Fitting a nanobody to a bacterial ABM domain

How does a binder grip a surface that is partly helix and partly strand, with oily and charged groups side by side? Nonpolar side chains need a close fit, while polar groups need partners to replace the water they give up. A nanobody must meet both demands with flexible loops. The target here is an ABM domain-containing protein from Dermatophilaceae.

Target sequence: MTSFYAEFTAAAGREDDCARLVADYTQATRAEEGCVVFEPYVERDRPRRYFIYEVYEDDQAFADHVASPHGVQFNEQLGDVIEEDASRLKFLDRPPLND

Starting nanobody: QVQLVESGGGLVQPGGSLRLSCAASGITADILFSGWYRQAPGKQRELVARSVLGKSPDYADSVKGRFTISRDNDKSTVYLQMNSLKPEDTAVYYCNILAIVLRDYTLYYSWGQGTQVTVSS

Computed backbone of the complex, before any changes:
């Protein structure tokens, strides 16, 4: 499984545009056969700050996701509505759990 | 801040060949997706070739059998081999890349500056 979270901050005055972009992306991404988890959140105290937890079946499913029409559109448009240059991904591994 | 450097354009006669390169300058990245697009004067930008990690490349009908997209993962570089060039291939060619920078895992979607290809007798 390929797991990560994505972070970015909606630009001031672009909050509604960013929310629409994320909502459309969420709907399309959850429809992908290889998408296991796609869960967007905003920080309670800083609601312009997005955290999206994502899990894909494998690296190929992740590659298919980013190359999809909705993936290309999202990544092309995101930079226009956020403070950063691009989203930042943090890839995750399961810690050893000895329970 | 990934900057893409395109090279390999130029003037060539009909039937000639060029190889375009698009490299992430000074940084090591895994390329997840890449594409070559072209724009002729007065026309909209159009897809020429697209590569997704782990899949066969996709090509515009007008270039199938003549153009080949490829990449060198060790050099974080994407190529477009253009054979049997025709005057209608004259355009500015742009690459784009979606990549994970290995130093800090930033996901960059970036365009190159464009390189001119001119096919003229």
């Amino acid at each position: 499984m390929t797991s990560f979270y994505a972070e970015f901050t909606a630009a001031a005055g672009r909050e509604d545009d960013c929310a629409r972009l994320v909502a459309d992306y969420t709907q399309a991404t959850r429809a992908e056969e290889g998408c296991v988890v796609f869960e967007p959140y905003v920080e309670r105290d800083r609601p312009r700050r997005y955290f999206i937890y994502e899990v894909y079946e494998d690296d190929q499913a992740f590659a298919d996701h980013v190359a999809s029409p909705h993936g290309v559109q999202f990544n092309e448009q995101l930079g226009d509505v956020i403070e950063e240059d691009a989203s930042r991904l943090k890839f995750l591994d399961r810690p050893p759990l000895n329970d | 801040q990934v900057q893409l450097v395109e090279s390999g354009g130029g003037l060539v006669q009909p039937g000639g060949s060029l190889r375009l390169s698009c490299a992430a300058s000074g940084i090591t990245a895994d390329i997840l997706f890449s594409g070559w697009y072209r724009q002729a004067p007065g026309k909209q930008r159009e897809l020429v070739a697209r590569s997704v990690l782990g899949k066969s490349p996709d090509y515009a009908d007008s270039v199938k059998g003549r153009f080949t997209i490829s990449r060198d993962n060790d050099k974080s570089t994407v190529y477009l081999q253009m054979n049997s060039l025709k005057p209608e291939d004259t355009a500015v060619y742009y690459c784009n890349i979606l990549a994970i920078v290995l130093r800090d895992y930033t996901l960059y979607y970036s365009w190159g500056q464009g390189t001119q290809v001119t096919v003229s007798s």

All structures and binding effects below are computed estimates, and none has been checked by experiment. Numbering runs sequentially along each chain and follows no antibody scheme. Residues belong to the nanobody unless marked as the target's. Each variant is built on the current lead and compared with it. The first lead is the starting design, which has no reliable modelled pose.

Q: With no dependable contacts to go on, what happens when Y109R replaces an aromatic ring in CDR3 with a positive charge?

A: Predicted affinity decreases, and the start remains the lead. The pose is still uncertain, so contacts offer no explanation.

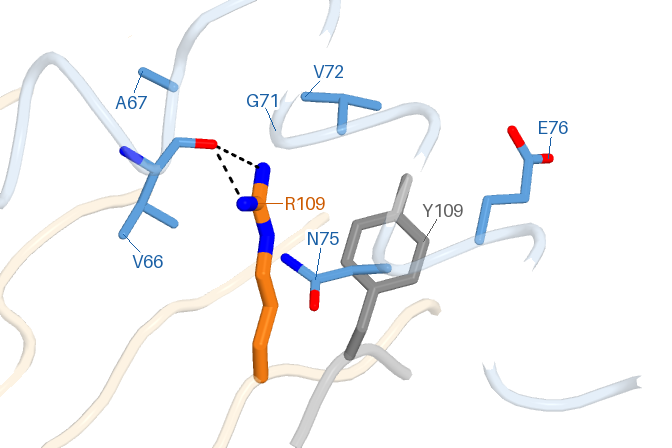
Y109R near target V72, N75 and E76, with the old side chain in gray, the new one in orange and target residues in blue. These views use one predicted model apiece and draw its polar contacts as dashes; the text counts only contacts that most of the models share.

Q: D104, also in CDR3, has no known partner yet. How does the charge reversal D104K fare?

A: It scores below the lead and is dropped, again without a trustworthy pose.

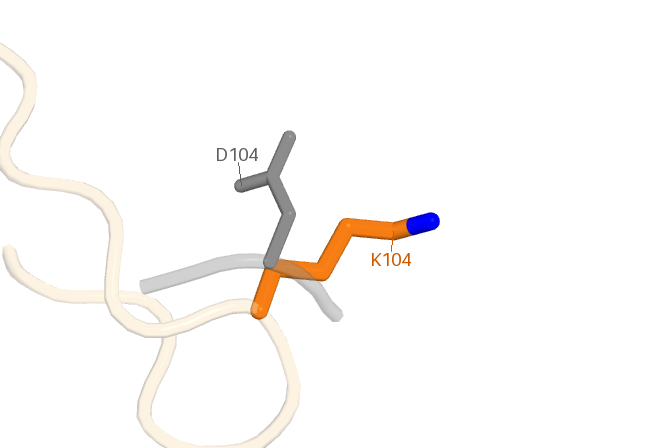
D104K, with the old binder overlaid on the new pose and no target residue close enough to draw.

Q: What about L107T, which makes another unplaced CDR3 residue smaller and more polar?

A: Predicted affinity decreases, so leucine stays. No clear binding geometry emerges to say why.

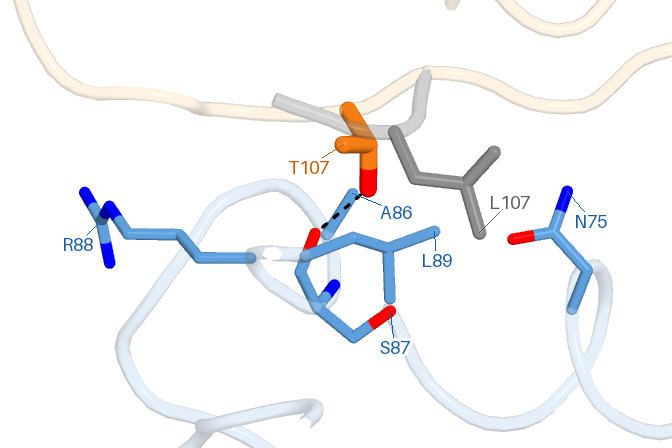
L107T near target N75, S87 and L89.

Q: I100 in CDR3 likewise lacks reliable contacts. What follows from I100M, which keeps it nonpolar but removes the branch?

A: Predicted affinity increases, and this variant becomes the lead. A credible pose appears, with M100 against target F91. The longer, more flexible chain probably reaches that ring more easily.

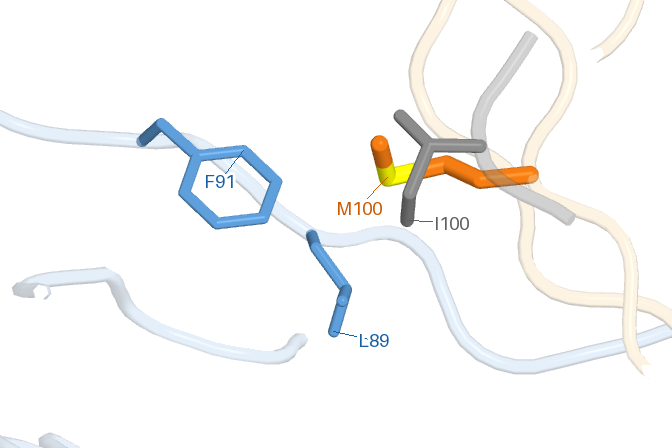
I100M beside target L89 and F91.

Q: G54 in CDR2 grazes target Q60, while L107 rests on target L89 and shares a backbone hydrogen bond with target S87. What does G54R+L107F do?

A: The pair scores below the lead and is discarded. The pose becomes unreliable. Either larger side chain could crowd the interface, but their effects cannot be separated.

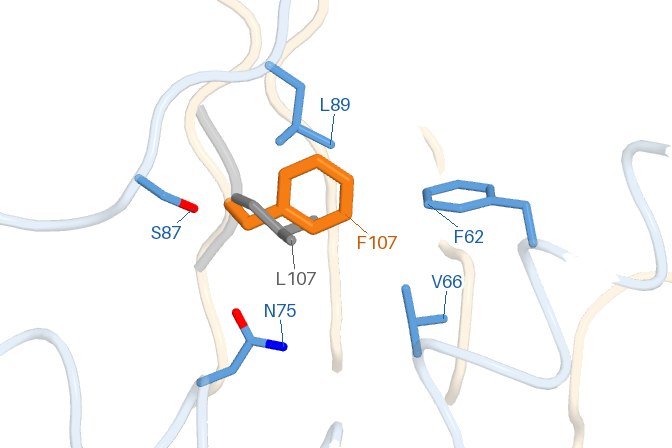
L107F near target V66, S87 and L89, with the variant overlaid on the earlier pose.

Q: Y109 lies across target V72, N75 and E76 on a helix, and G54 still skims target Q60. How does G54K+Y109V compare?

A: Predicted affinity decreases, with no dependable pose, and the lead stands. Both variants that replace G54 fare worse, but each carries a second substitution, so the case for glycine is only suggestive.

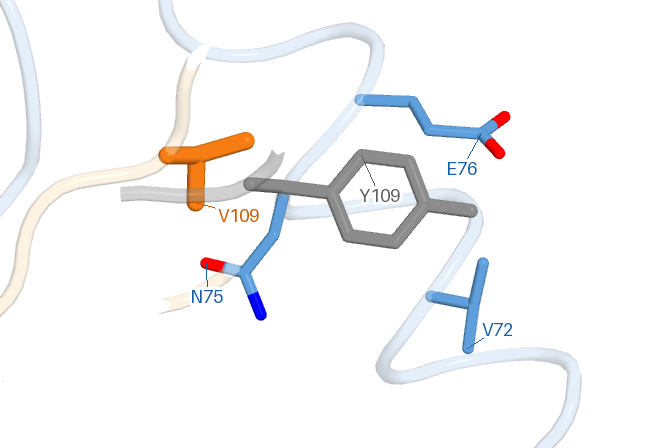
Y109V beside target V72, N75 and E76.

Q: L32 in CDR1 sits against target F62. What is the effect of the aromatic substitution L32Y?

A: Predicted affinity increases greatly, giving a new lead. Y32 covers target F62, A63 and V66, and its broad ring seems to suit this nonpolar helix face. F33 and L98 also gain target V72, and L107 gains target V66, although F33 leaves target A67 and V52 leaves target A63.

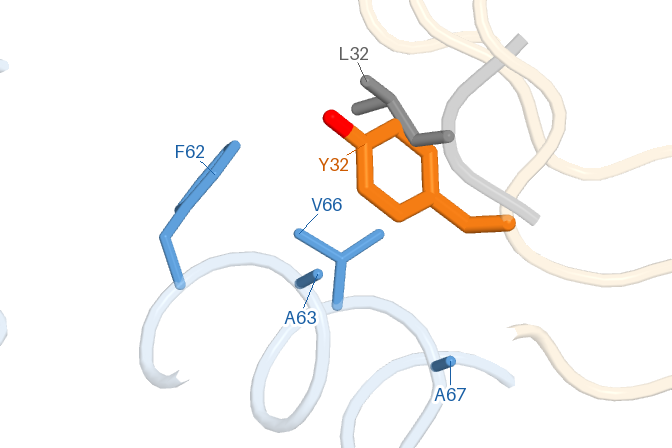
L32Y beside target F62, A63, V66 and A67.

Q: K55 in CDR2 has no lasting target contact, and T106 in CDR3 only brushes target A86, S87 and R88. What comes of K55R+T106Y?

A: The variant scores above the lead and replaces it. R55 lies against target Q60 and forms a salt bridge with target D64, while Y106 settles onto the residues that threonine brushed. L53 gains a backbone hydrogen bond to target Q60, M100 reaches target F62 and F33 regains target A67, though Y105 loses its packing on target L89. Greater reach plausibly helps at both positions, but neither substitution is tested alone.

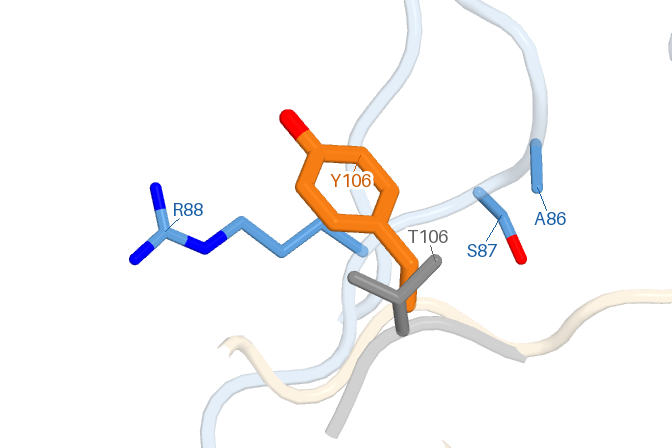
T106Y beside target A86, S87 and R88.

Q: D104 now makes a backbone hydrogen bond to target R88. How does trimming its side chain with D104A turn out?

A: Predicted affinity decreases sharply, and aspartate is kept. A104 touches target R88 without that bond, L107 loses its backbone bond to target S87, and Y106 leaves target A86. The aspartate may hold CDR3 in shape for pairing with the target.

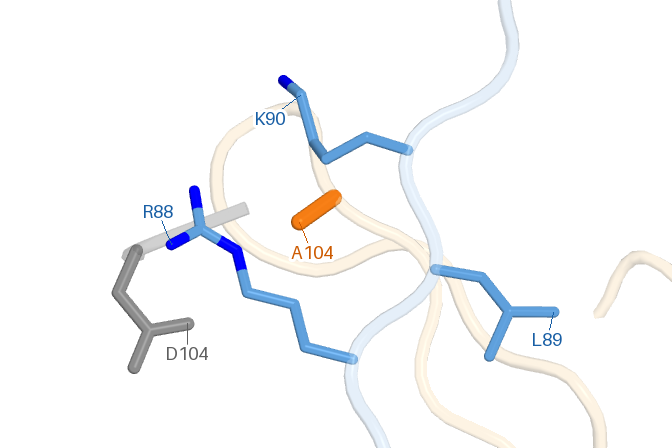
D104A near target R88, L89 and K90, with the old binder overlaid on the new pose.

Q: Y109 still spans target V72, N75 and E76. What happens when Y109G removes the side chain?

A: The variant scores far below the lead, which is retained. G109 has no steady contact, the nanobody shifts, and Y32 comes off target F62, A63 and V66. A contact at 109 may help position the whole binder.

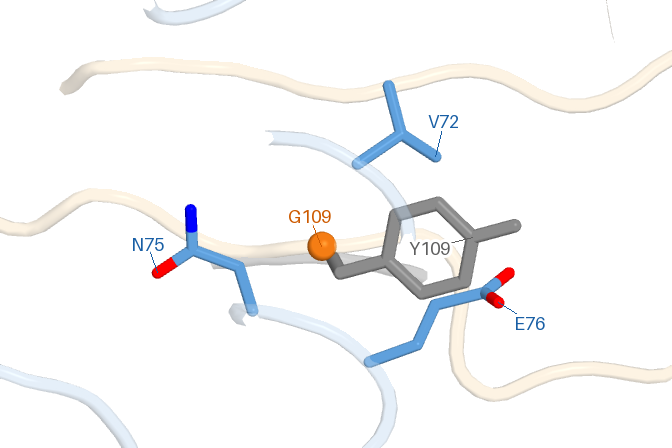
Y109G beside target V72, N75 and E76.

Q: Y32 covers target F62, A63 and V66, and L107 touches target V66 while bonding to the backbone of target S87. Where does Y32V+L107H land?

A: It lands far below the lead and is set aside. In the shifted pose, V32 keeps only target A63, H107 just grazes target D85, and L98 loses target V72 and N75. Reduced nonpolar coverage is a likely cause, though the share of each substitution is unknown.

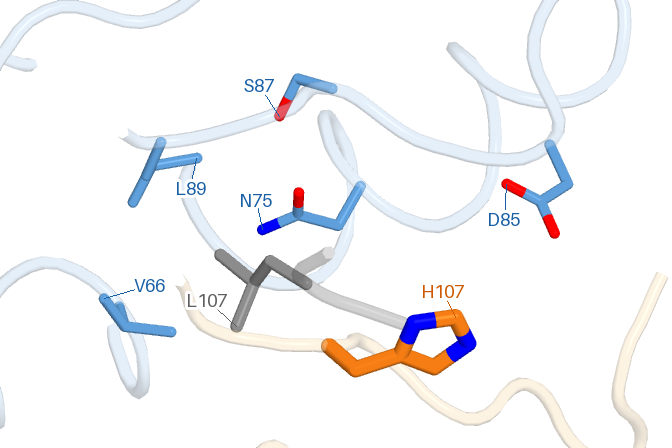
L107H near target V66, D85, S87 and L89.

Q: Glycine allows backbone shapes that alanine resists. What does D104G do at the residue that hydrogen-bonds to target R88?

A: Predicted affinity decreases steeply, and the lead is unchanged. No reliable pose remains, suggesting that flexibility cannot stand in for aspartate.

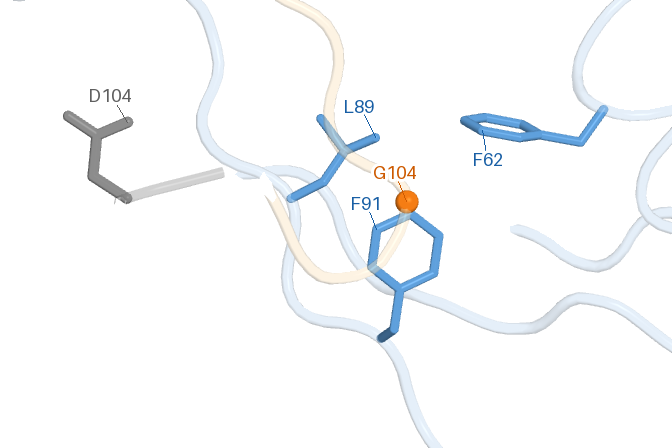
D104G with target F62, L89 and F91, the variant overlaid on the earlier pose.

Q: How does Y109I fare, placing a branched nonpolar chain where the ring meets target V72, N75 and E76?

A: It scores far below the lead and is not kept. I109 finds no stable partner, the pose moves, and Y32 loses target A63 and V66. Branching near the backbone may fit poorly on this partly polar patch.

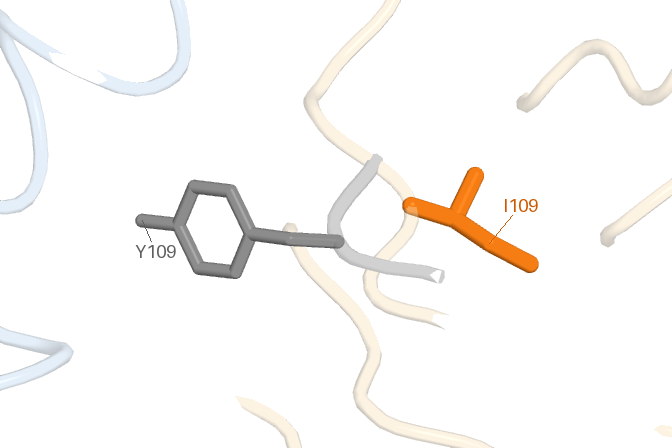
Y109I, with the old binder overlaid on the new pose and no target residue close enough to draw.

Q: What does the larger ring of Y32W do in place of the tyrosine on target F62, A63 and V66?

A: Predicted affinity decreases by a wide margin, so tyrosine stays. W32 touches target F62, V66 and L89, but the binder is displaced. Although R50 gains a salt bridge with target E76, the L53 hydrogen bond and R55 packing at target Q60 disappear. Tryptophan is probably too bulky for the existing arrangement.

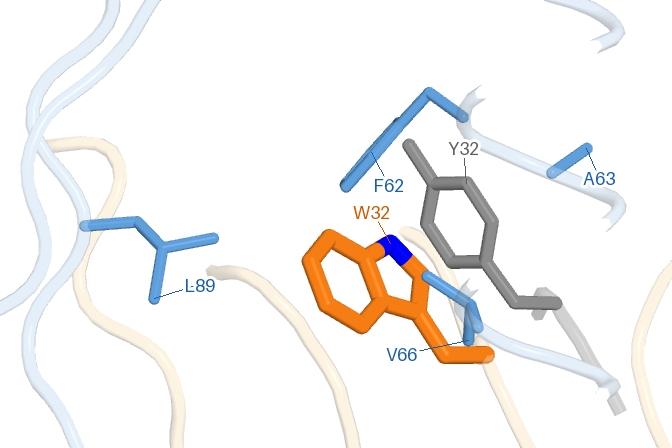
Y32W beside target F62, A63, V66 and L89.

Q: And Y109S, which exchanges the ring on target V72, N75 and E76 for a short polar side chain?

A: Predicted affinity increases, and this is the new lead. S109 keeps contact with target N75, while framework residue W111 now packs against target E76. Serine may leave room for W111 while preserving a foothold that glycine and isoleucine lose.

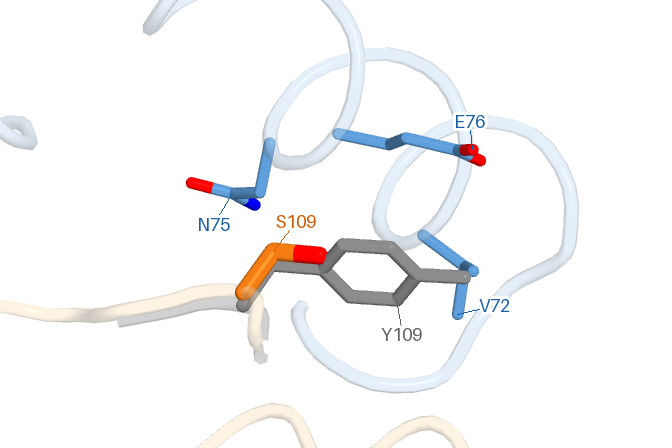
Y109S beside target V72, N75 and E76.

Q: F33 in CDR1 rests on target A67 and V72. What does the added hydroxyl of F33Y change?

A: Predicted affinity is essentially unchanged, and the lead keeps phenylalanine. Y33 touches the same residues, so the shared ring appears to do the work.

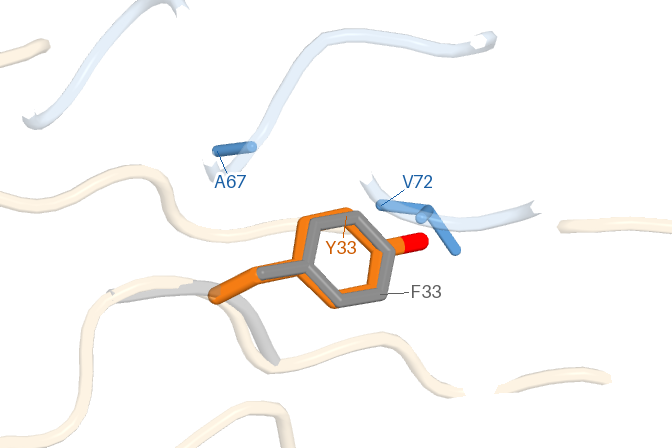
F33Y beside target A67 and V72.

Q: D104 retains its backbone bond to target R88. What is the result of D104T, which is polar but uncharged?

A: The variant scores far below the lead, has no trustworthy pose and is dropped. Polarity alone seems insufficient. Aspartate's shape or its negative charge near target R88 may matter, though no salt bridge is seen.

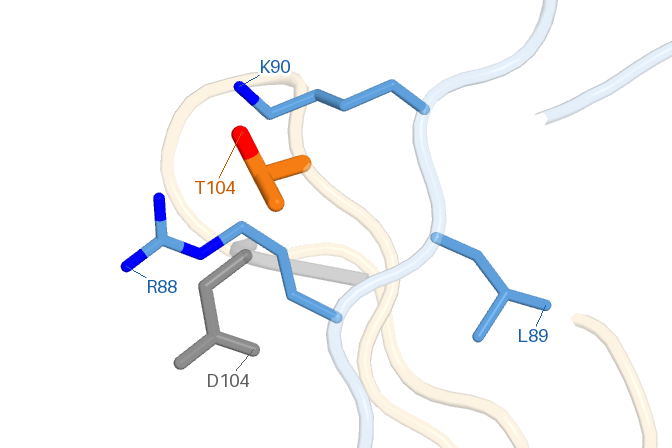
D104T near target R88, L89 and K90.

Q: V52 in CDR2 touches target A67. How does one more carbon, through V52I, affect the design?

A: Predicted affinity decreases greatly, and valine remains. I52 sits on target D59, F62 and A63 in a shifted pose, while Y32 loses target A63 and V66 and F33 loses target A67. There seems to be little spare room here.

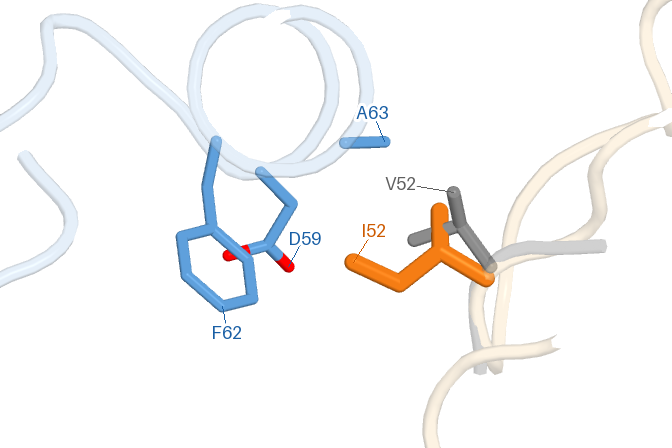
V52I near target D59, F62 and A63, with the old binder overlaid on the new pose.

Q: Y105 in CDR3 pairs its backbone with target L89 and packs on target F91. What happens with Y105T, given that threonine is common in strands?

A: It scores far below the lead and is not adopted. The pose is no longer reliable, perhaps because the backbone pairing needs support from the ring's packing.

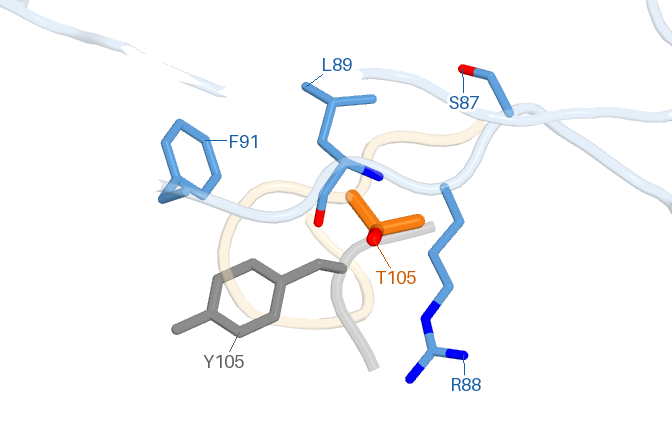
Y105T near target S87, R88, L89 and F91, with the variant overlaid on the earlier pose.

The best design overall combines L32Y+K55R+I100M+T106Y+Y109S. It scores far above the start and has a confidently modelled interface.

Final nanobody: QVQLVESGGGLVQPGGSLRLSCAASGITADIYFSGWYRQAPGKQRELVARSVLGRSPDYADSVKGRFTISRDNDKSTVYLQMNSLKPEDTAVYYCNILAMVLRDYYLYSSWGQGTQVTVSS

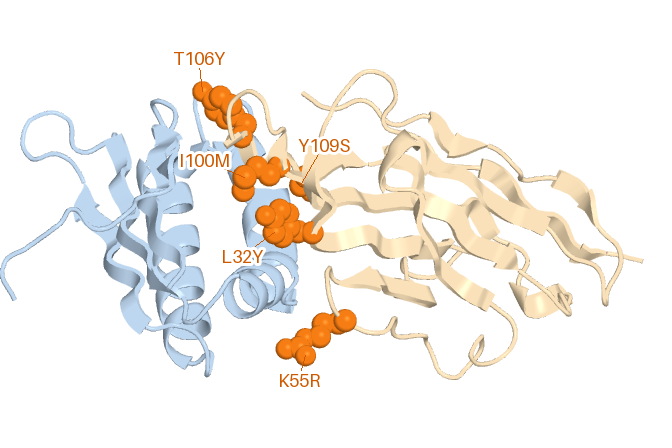
The final complex, with the target in pale blue, the binder in pale orange and side chains that differ from the start as orange spheres.

For this target, the predictions favor closely fitted nonpolar packing on the helices, joined to backbone pairing along the neighbouring strand and loop. Target F62, A63, V66, A67 and V72 are covered by tyrosine at binder position 32, phenylalanine or tyrosine at 33, a compact valine at 52, and leucines at 98 and 107. Target F91 is best served by flexible methionine at 100 and an aromatic ring at 105.

Binder Y105 and L107 supply backbone bonds to target L89 and S87, and aspartate at 104, beside target R88, outperforms every replacement tried. Arginine at 55, facing target D64, and tyrosine at 106, over target A86 to R88, are favored as a pair. Near target N75 and E76, the models prefer a small polar serine at 109, with W111 alongside.

The predictions argue against extra bulk at 32 or 52, glycine or isoleucine at 109, and threonine in place of the ring at 105. Replacing G54 or L107 also calls for caution, although that evidence comes from paired substitutions or uncertain poses.